The starting design is an antibody Fv modelled against the helices of a DUF465 domain-containing protein from Alphaproteobacteria. Every structure and every effect on binding here comes from computation, not experiment.

Target: MGLEKIGEKLDRYFNRLEQGKAAKIKPNHVEKVISKLRAKQKLLQEELGSAEKPSKKTRLESKLATVSEQIERAEWLLEKIVD

Starting design: VH: EVQLVQSGAEVKKPGSSVKVSCKASGGSFKRYYISWVRQAPGQGLEWMGGIKLRFGYINYAQKFQGRVTITADESTSTAYMELSSLRSEDTAVYYCARRPSPFDEDDSNRDSWGQGTLVTVSS VL: NFMLTQPHSVSESPGKTVTISCTRSSGSVSHFDNYWYQQRPGSAPTTVIYRNTERASGVPDRFSGSIDSSSNSASLTISGLKTEDEADYYCQSSGYDPHQFVFGGGTKLTVL

Here is the predicted structure of the unmutated complex.
């Protein structure tokens, strides 16, 4: 749902990985997180394209940077638990 | 160490298509993001698109959308780039290049580039 | 949509220091990974700097990368210039989709 909650879910997955509990992380759950992040990215990009106020553009760009980072984290996580 | 080896030079007529191959060795091919970059004589580097098999990502630069098709075959660890409706301005060296994952310590944190494939489009 | 602008050429004497700039037209440079490539005539490019500051394997520590938010630019700095450093240098970055790439126009470095 929100970026903060997605980030928290990813943090919990990374904690399991660090504890050697990769088998407790289901690949299809991480794939769903990636799908939600990509959908959010698309919506934020559309919103940025129509934004005119500099302060709104700055907030949207900050959110997009967060989404981009979370996508890379989730993709790396999926590679580790599948490989 | 990852190595990328491309197919040989080609001479093509306008209106035809070319398919360049890029064979990867020394790593887990499914994890690679393989980009295609071209360089016309005396010109700079121009990104065309890329593929990552693991997630089914295929991305194209807007300039090439509709003319470029990028594919990969995991069983042979080979990526392909096909450019259709060739014109003389498509004469260039075509490179494939791999990017490391930003979070993967074992990926050695470096790109690798193929040797390049010269495609000459002439009448 | 964004552009990366590099100077067309720079020159400097052996032993000196040169900095090649790469100015981003939109989006904060600090939000993206910036890469630098070296290309000698007739050869494929090779990576010099990845992810803003990290040297690729085998690259001497006299090569360094940086970013500057105030000018919205990435920079490649080469100290102790050697004649073998004479090459074309390209910066590259992405937009908020990290799988979409843009190259700078390239900079020809001449070492006197």
């Amino acid at each position: 749902m929100g970026l903060e909650k997605i980030g928290e879910k990813l943090d919990r997955y990374f904690n399991r990985l660090e504890q050697g509990k990769a088998a407790k992380i289901k690949p299809n759950h991480v794939e769903k997180v990636i799908s939600k992040l990509r959908a959010k990215q698309k919506l934020l990009q559309e919103e940025l394209g129509s934004a005119e106020k500099p302060s709104k553009k700055t907030r949207l760009e900050s959110k997009l940077a967060t989404v981009s980072e979370q996508i890379e984290r989730a993709e790396w996580l999926l590679e580790k638990i599948v490989d | 160490e990852v190595q990328l080896v491309q197919s040989g030079a080609e001479v093509k007529k306008p209106g035809s298509s070319v398919k360049v191959s890029c064979k990867a060795s020394g790593g887990s091919f499914k994890r690679y993001y393989i980009s295609w970059v071209r360089q016309a004589p005396g010109q700079g580097l121009e990104w065309m698109g890329g593929i990552k098999l693991r997630f089914g990502y295929i991305n194209y630069a807007q300039k090439f959308q509709g003319r470029v098709t990028i594919t990969a075959d995991e069983s042979t660890s080979t990526a392909y780039m096909e450019l259709s409706s060739l014109r003389s301005e498509d004469t260039a060296v075509y490179y494939c290049a791999r990017r490391p994952s930003p979070f993967d310590e074992d990926d050695s944190n470096r790109d690798s580039w193929g040797q390049g494939t010269l495609v000459t489009v002439s009448s | 949509n964004f552009m990366l602008t590099q100077p067309h050429s720079v020159s400097e004497s052996p032993g000196k220091t040169v900095t090649i700039s790469c100015t981003r037209s939109s989006g904060s440079v600090s939000h993206f990974d910036n890469y630098w490539y070296q290309q000698r005539p007739g050869s494929a490019p090779t990576t010099v700097i990845y992810r803003n500051t990290e040297r690729a394997s085998g690259v001497p520590d006299r090569f360094s990368g940086s970013i500057d938010s105030s000018s919205n630019s990435a920079s490649l700095t080469i100290s102790g210039l050697k004649t073998e450093d004479e090459a074309d240098y390209y910066c590259q970055s992405s937009g908020y989709d990290p799988h979409q790439f843009v190259f700078g126009g390239g900079t020809k470095l001449t070492v006197l």

HC and LC mark the antibody's heavy and light chains, and residues without either prefix belong to the target. Numbering runs sequentially along each chain rather than following an antibody scheme.

HC R31, HC K52 and HC R54 face the acidic patch of E79 and D83. Nearby, HC F55 and HC Y57 rest against E75, while HC F103 lies across E72, R73 and W76. The light chain reaches E61 and A65 through LC H31 and LC Y96. This design is the first incumbent, the best so far, from which each mutant is made and against which it is judged.

## LC Y96F

What does LC Y96F do to the interaction with the target?

It is predicted to loosen it. The CDR-L3 tyrosine lies against E61, L64 and A65, and its backbone hydrogen-bonds to Q41 and S68. Phenylalanine lacks only the hydroxyl, which suggests that this group matters, but the mutant cannot be placed reliably enough to show how. The incumbent stays.

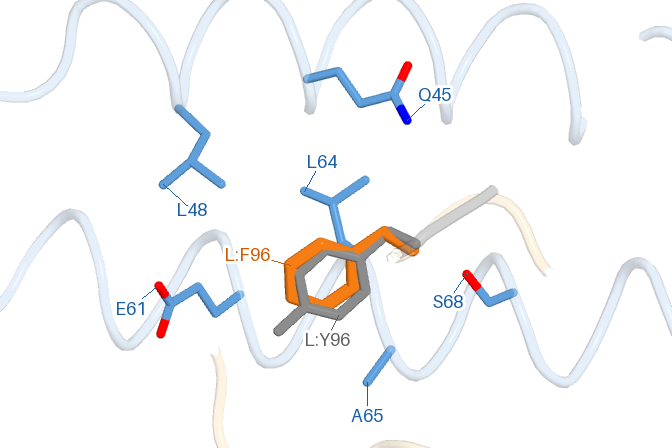
LC Y96F, with the old side chain in gray, the new one in orange, and target residues including E61, L64 and A65 in blue. The close-ups each come from a single predicted structure, whose polar contacts are dashed; the text follows the consensus of the predictions, so the two can differ.

## HC R31K and HC F55R

Do HC R31K and HC F55R leave binding intact?

No, they severely impair predicted binding. In the incumbent, HC R31 forms salt bridges with E79 and D83, and HC F55 covers E75, L78 and E79. Arginine may be a poor substitute for a ring beside the nonpolar L78, but the mutant's pose is uncertain and the edits are not separated. Neither is kept.

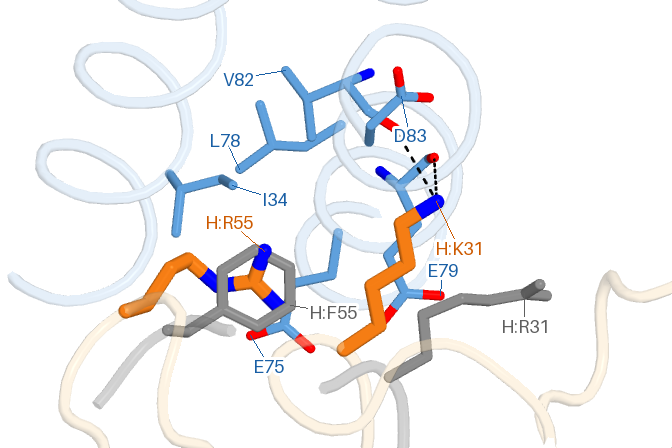
HC F55R and HC R31K near E75, L78, E79 and D83.

## HC Y57H

Could HC Y57H boost affinity for the target?

No, it is expected to reduce it, so the tyrosine stays. This CDR-H2 residue leans on R38 and E75 and hydrogen-bonds to the latter. The shorter histidine may fail to span that gap, though there is no dependable structure to check.

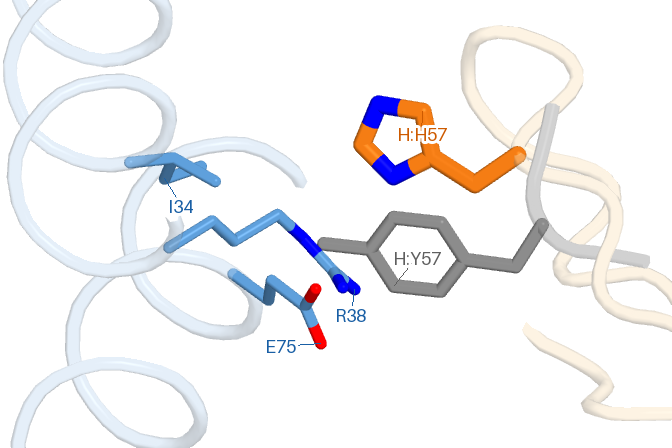
HC Y57H beside I34, R38 and E75.

## HC R31E and HC R54K

If I introduce HC R31E and HC R54K, does binding go down?

Yes, predicted binding drops sharply, and the incumbent stands. Both arginines touch E79 and pair with D83. The mutant has no clear placement, but glutamate would bring negative charge to an acidic patch, making repulsion a plausible cause. The lysine edit may share the blame.

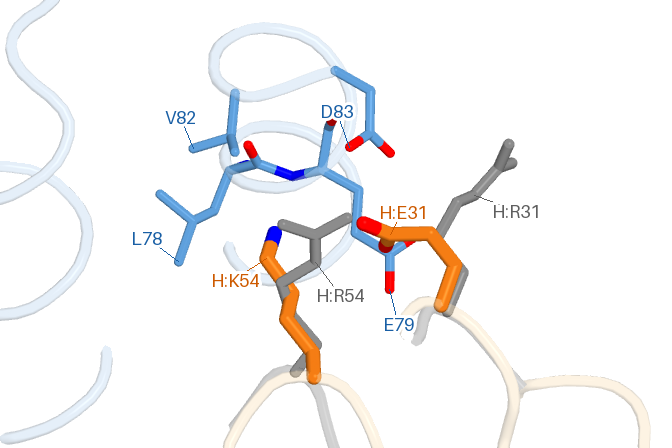
HC R31E and HC R54K, overlaid on the incumbent's pose near E79 and D83.

## HC R31L

What happens to the interaction with HC R31L?

The model has it weakening, so the edit is dropped. Leucine offers nonpolar surface but cannot make the arginine's salt bridges to E79 and D83. Its own contacts are unresolved, yet this lone edit suggests that positive charge is useful at this CDR-H1 position.

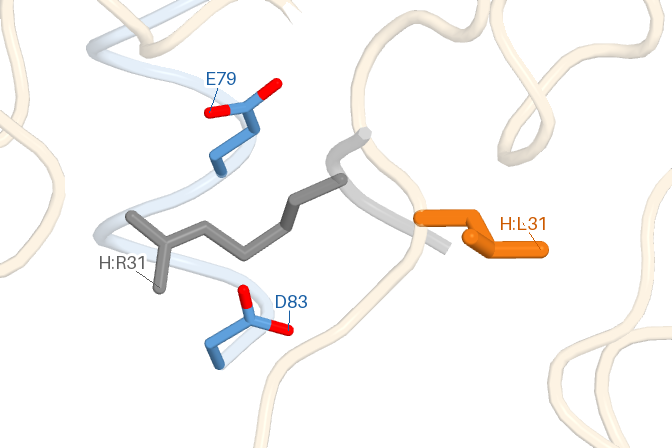
HC R31L, overlaid on the incumbent's pose beside E79 and D83.

## HC K52Y

Does HC K52Y leave binding intact?

No, computed binding suffers badly. The CDR-H2 lysine forms a salt bridge with E79, which a neutral tyrosine cannot replace. The ring may also crowd its neighbours, although no trustworthy pose emerges to confirm it. The lysine remains.

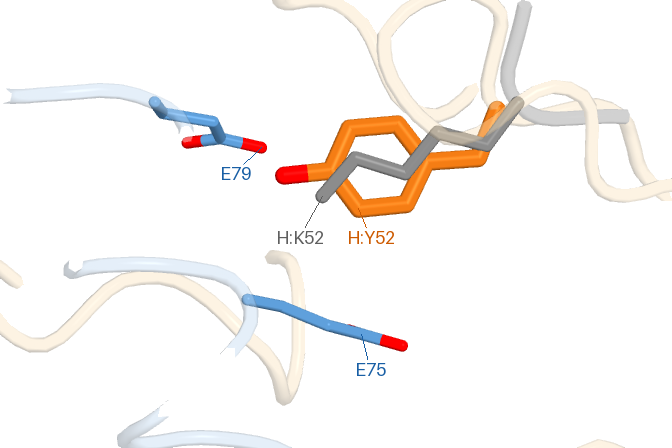
HC K52Y, overlaid on the incumbent's pose near E75 and E79.

## HC P102K

Could HC P102K strengthen the hold on the target?

Yes, the predicted gain is large. The CDR-H3 proline only grazes E72, whereas lysine forms salt bridges with E69 and E72. Its long, positive side chain appears to put an underused acidic surface to work, and removing proline may also free the loop to adjust. This mutant becomes the incumbent.

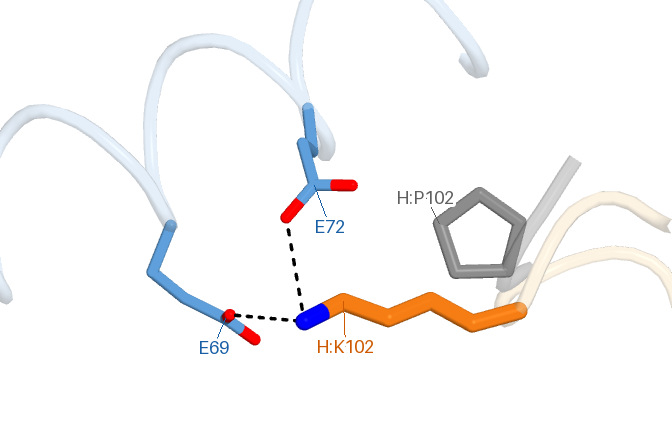
HC P102K with E69 and E72.

## HC S101N and LC S28K

So if I add HC S101N and LC S28K, does binding go down?

No, it goes up in the model, and both edits join HC P102K in the incumbent. HC S101 hardly reaches W76, but the longer asparagine rests against it and hydrogen-bonds to the backbone of E72. LC S28 has no lasting contact, and its replacement merely brushes T58 and E61.

Elsewhere, HC K102 settles against E72, HC F103 against E69 and HC D104 against W76, while salt bridges from HC R31 to E79 and from HC D104 to K80 disappear. A snugger CDR-H3 could explain the gain, but neither edit is tested alone.

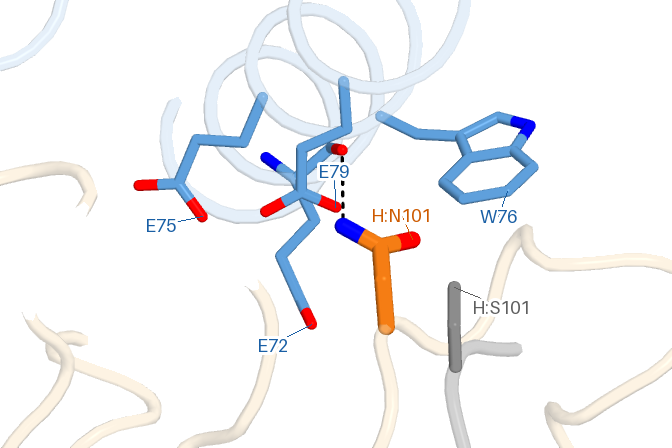
HC S101N among E72, E75, W76 and E79.

## LC Y96R

What does LC Y96R do to the interaction?

It loosens the modelled interaction greatly and is not kept. Arginine might seem a natural partner for E61, but the tyrosine also covers the nonpolar L64 and A65, where a charged group probably fits poorly. The mutant's own contacts cannot be assigned with confidence.

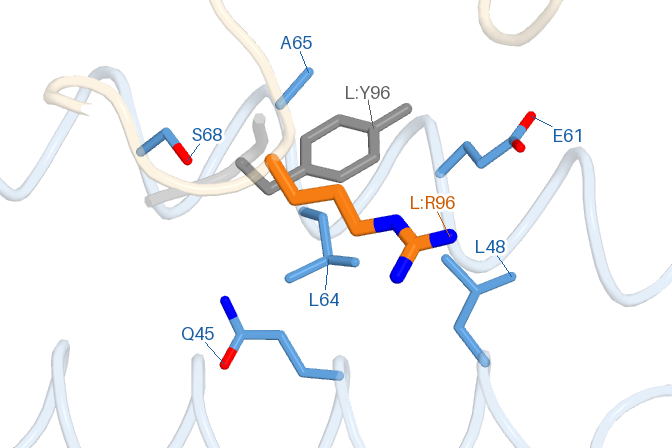
LC Y96R near L48, E61, L64 and A65.

## LC Y96K and LC H99E

Is binding preserved with LC Y96K and LC H99E?

No, it is predicted to be much weaker, so the incumbent holds. Lysine removes the ring that lies over L64 and A65, and glutamate puts an acid where LC H99 skims E75. Either could hurt, and with the pose in doubt their shares are unknown.

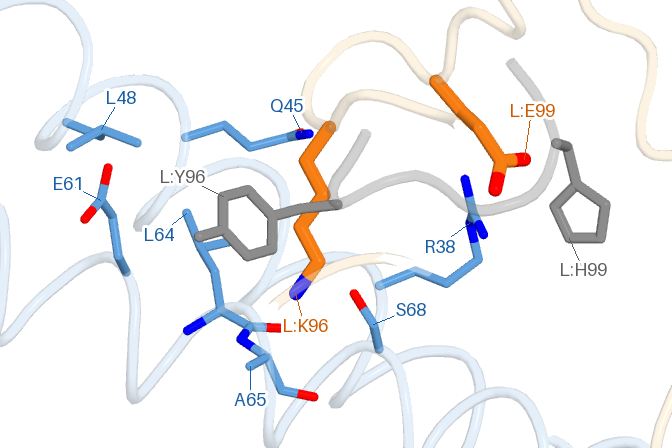
LC Y96K and LC H99E, overlaid on the incumbent's pose near R38, E61, L64 and A65.

## HC R31K and HC E105R

Could HC R31K and HC E105R raise affinity?

No, it is expected to stay about level, and neither edit is adopted. HC R31 touches W76, E79 and D83, with a salt bridge to D83, while lysine keeps only the contact with E79. HC position 105 makes no steady contact before or after. Retaining positive charge may suffice at HC position 31, or the more positive CDR-H3 may offset a loss from a distance.

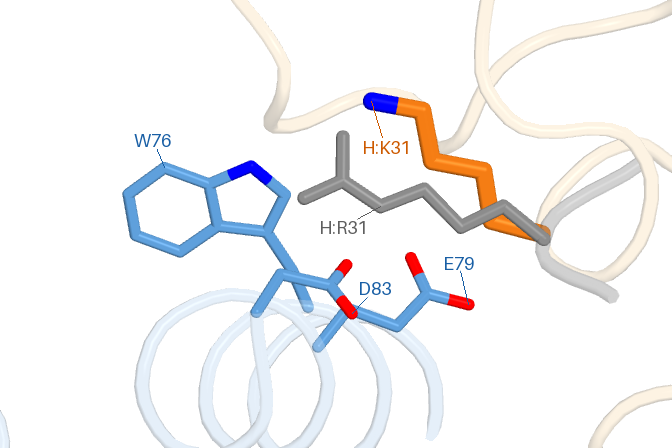
HC R31K beside W76, E79 and D83.

## LC Y96I

If I introduce LC Y96I, does binding fall?

Yes, computed binding falls, and the tyrosine is retained. Isoleucine touches L48 but gives up the packing with E61, L64 and A65 and the backbone hydrogen bonds to Q41 and S68. HC R54 gains a salt bridge to E79, yet E72 loses its hydrogen bond from HC N101 and its contact with LC P98. The branched side chain seems to seat the loop differently, so hydrophobicity alone is apparently not enough.

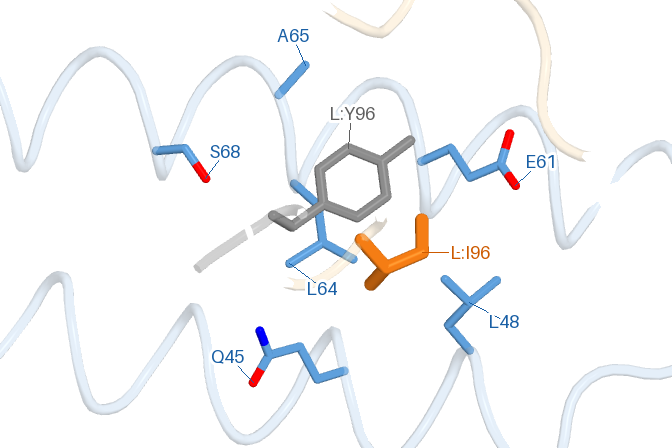
LC Y96I among L48, E61, L64, A65 and S68.

## HC R54Y and LC K28T

How do HC R54Y and LC K28T affect the interaction?

They are predicted to weaken it, and both are set aside. Tyrosine lies against L78 and V82, replacing the arginine's contact with E79 and salt bridge to D83. HC R31 also stops packing against D83. On the light chain, faint contact with T58 and E61 shrinks to E61 alone. Each edit removes a positive charge, which the new packing apparently does not repay.

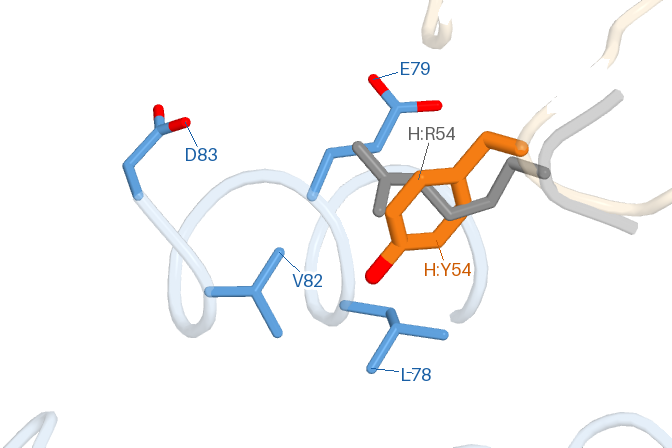
HC R54Y with L78, E79, V82 and D83.

## LC H31Y and LC F101M

Do LC H31Y and LC F101M leave binding intact?

No, modelled binding is heavily impaired, and the incumbent is unchanged. Tyrosine keeps the histidine's contacts with E61 and A65 and adds S62, while LC position 101 has no stable target contact in either form. These contacts do not explain the loss.

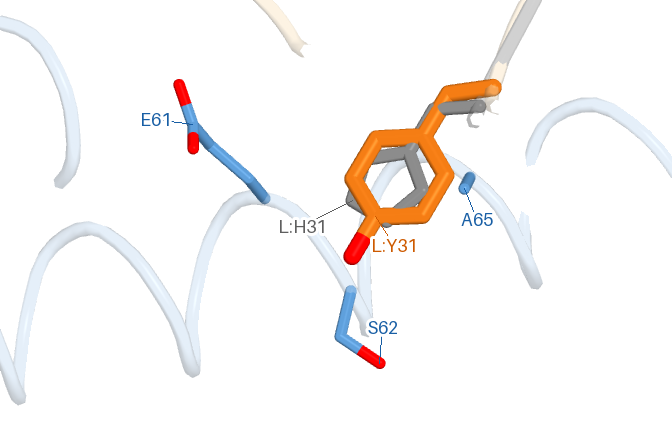
LC H31Y beside E61, S62 and A65.

## HC S28G

Could HC S28G improve binding?

No, the prediction is for weaker binding, so the serine stays. It only just reaches D83, and glycine loses even that. HC R31 also gives up its packing against D83, and HC N101 its hydrogen bond to the E72 backbone. Glycine's flexibility may unsettle CDR-H1 and its neighbours.

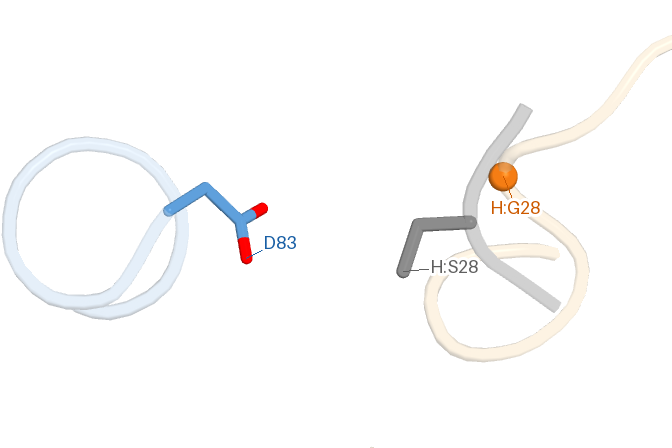
HC S28G near D83.

## HC R54S and HC F103R

And if I introduce HC R54S and HC F103R, does binding go down?

Yes, it drops steeply in the model, and neither edit is kept. Serine loses the hold that HC R54 has on E79 and D83. HC R103 forms a salt bridge with E69 and still meets R73 and W76, but lacks the phenylalanine's packing with E69 and E72 and its backbone hydrogen bond to W76.

HC D104 regains its salt bridge to K80 and LC H99 hydrogen-bonds to E75, while HC Y57 loses its hydrogen bonds to R38 and E75 and its packing against E75. The new polar contacts seem unable to offset this broad disturbance, which cannot be pinned on either edit.

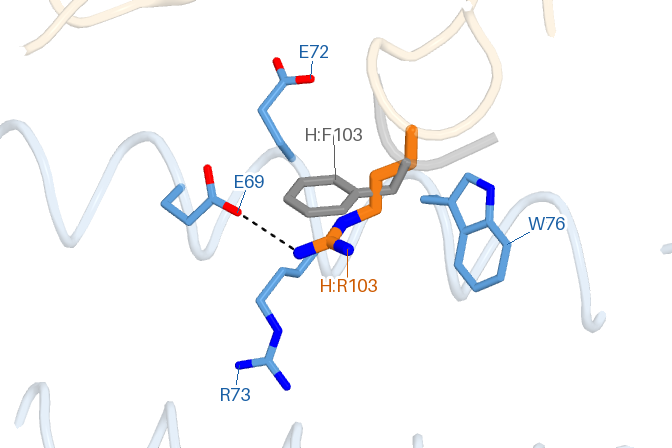
HC F103R among E69, E72, R73 and W76.

## The resulting design

The best design overall carries HC S101N, HC P102K and LC S28K. It is predicted to bind far better than the start, with moderate confidence in its modelled interface.

Final design: VH: EVQLVQSGAEVKKPGSSVKVSCKASGGSFKRYYISWVRQAPGQGLEWMGGIKLRFGYINYAQKFQGRVTITADESTSTAYMELSSLRSEDTAVYYCARRPNKFDEDDSNRDSWGQGTLVTVSS VL: NFMLTQPHSVSESPGKTVTISCTRSSGKVSHFDNYWYQQRPGSAPTTVIYRNTERASGVPDRFSGSIDSSSNSASLTISGLKTEDEADYYCQSSGYDPHQFVFGGGTKLTVL

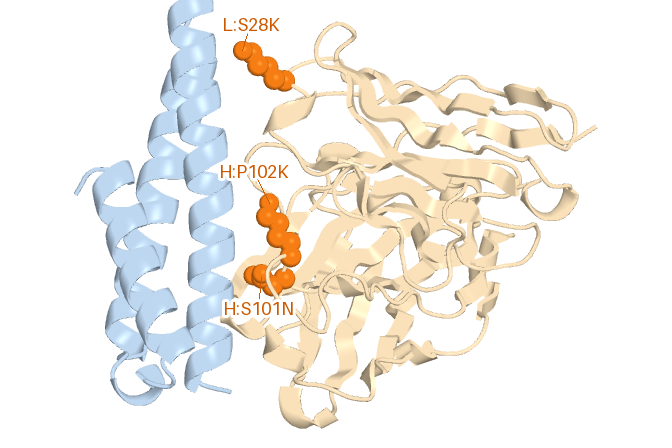
The whole final complex, with the target in pale blue, the binder in pale orange, and the side chains of HC S101N, HC P102K and LC S28K as orange spheres.

## What does this target want from a binder?

The predictions favor long, positive side chains facing its acids: HC K102 at E72, HC K52 at E79, and HC R31 and HC R54 at D83. Alongside them, the favored design sets aromatic rings against the helical surface, with HC F103 over R73 and W76, HC F55 at L78, HC Y57 between R38 and E75, and LC Y96 over L64 and A65. At that last position, tyrosine outperforms every replacement tried. HC N101 supplies a polar link to the E72 backbone, and LC H31 covers E61 and A65.

The predictions argue against removing or reversing positive charge near E79 and D83, trading the contacting rings for charged residues, or putting glycine at HC position 28. Added charge helps most clearly where it reaches target acids from a position that previously made little contact.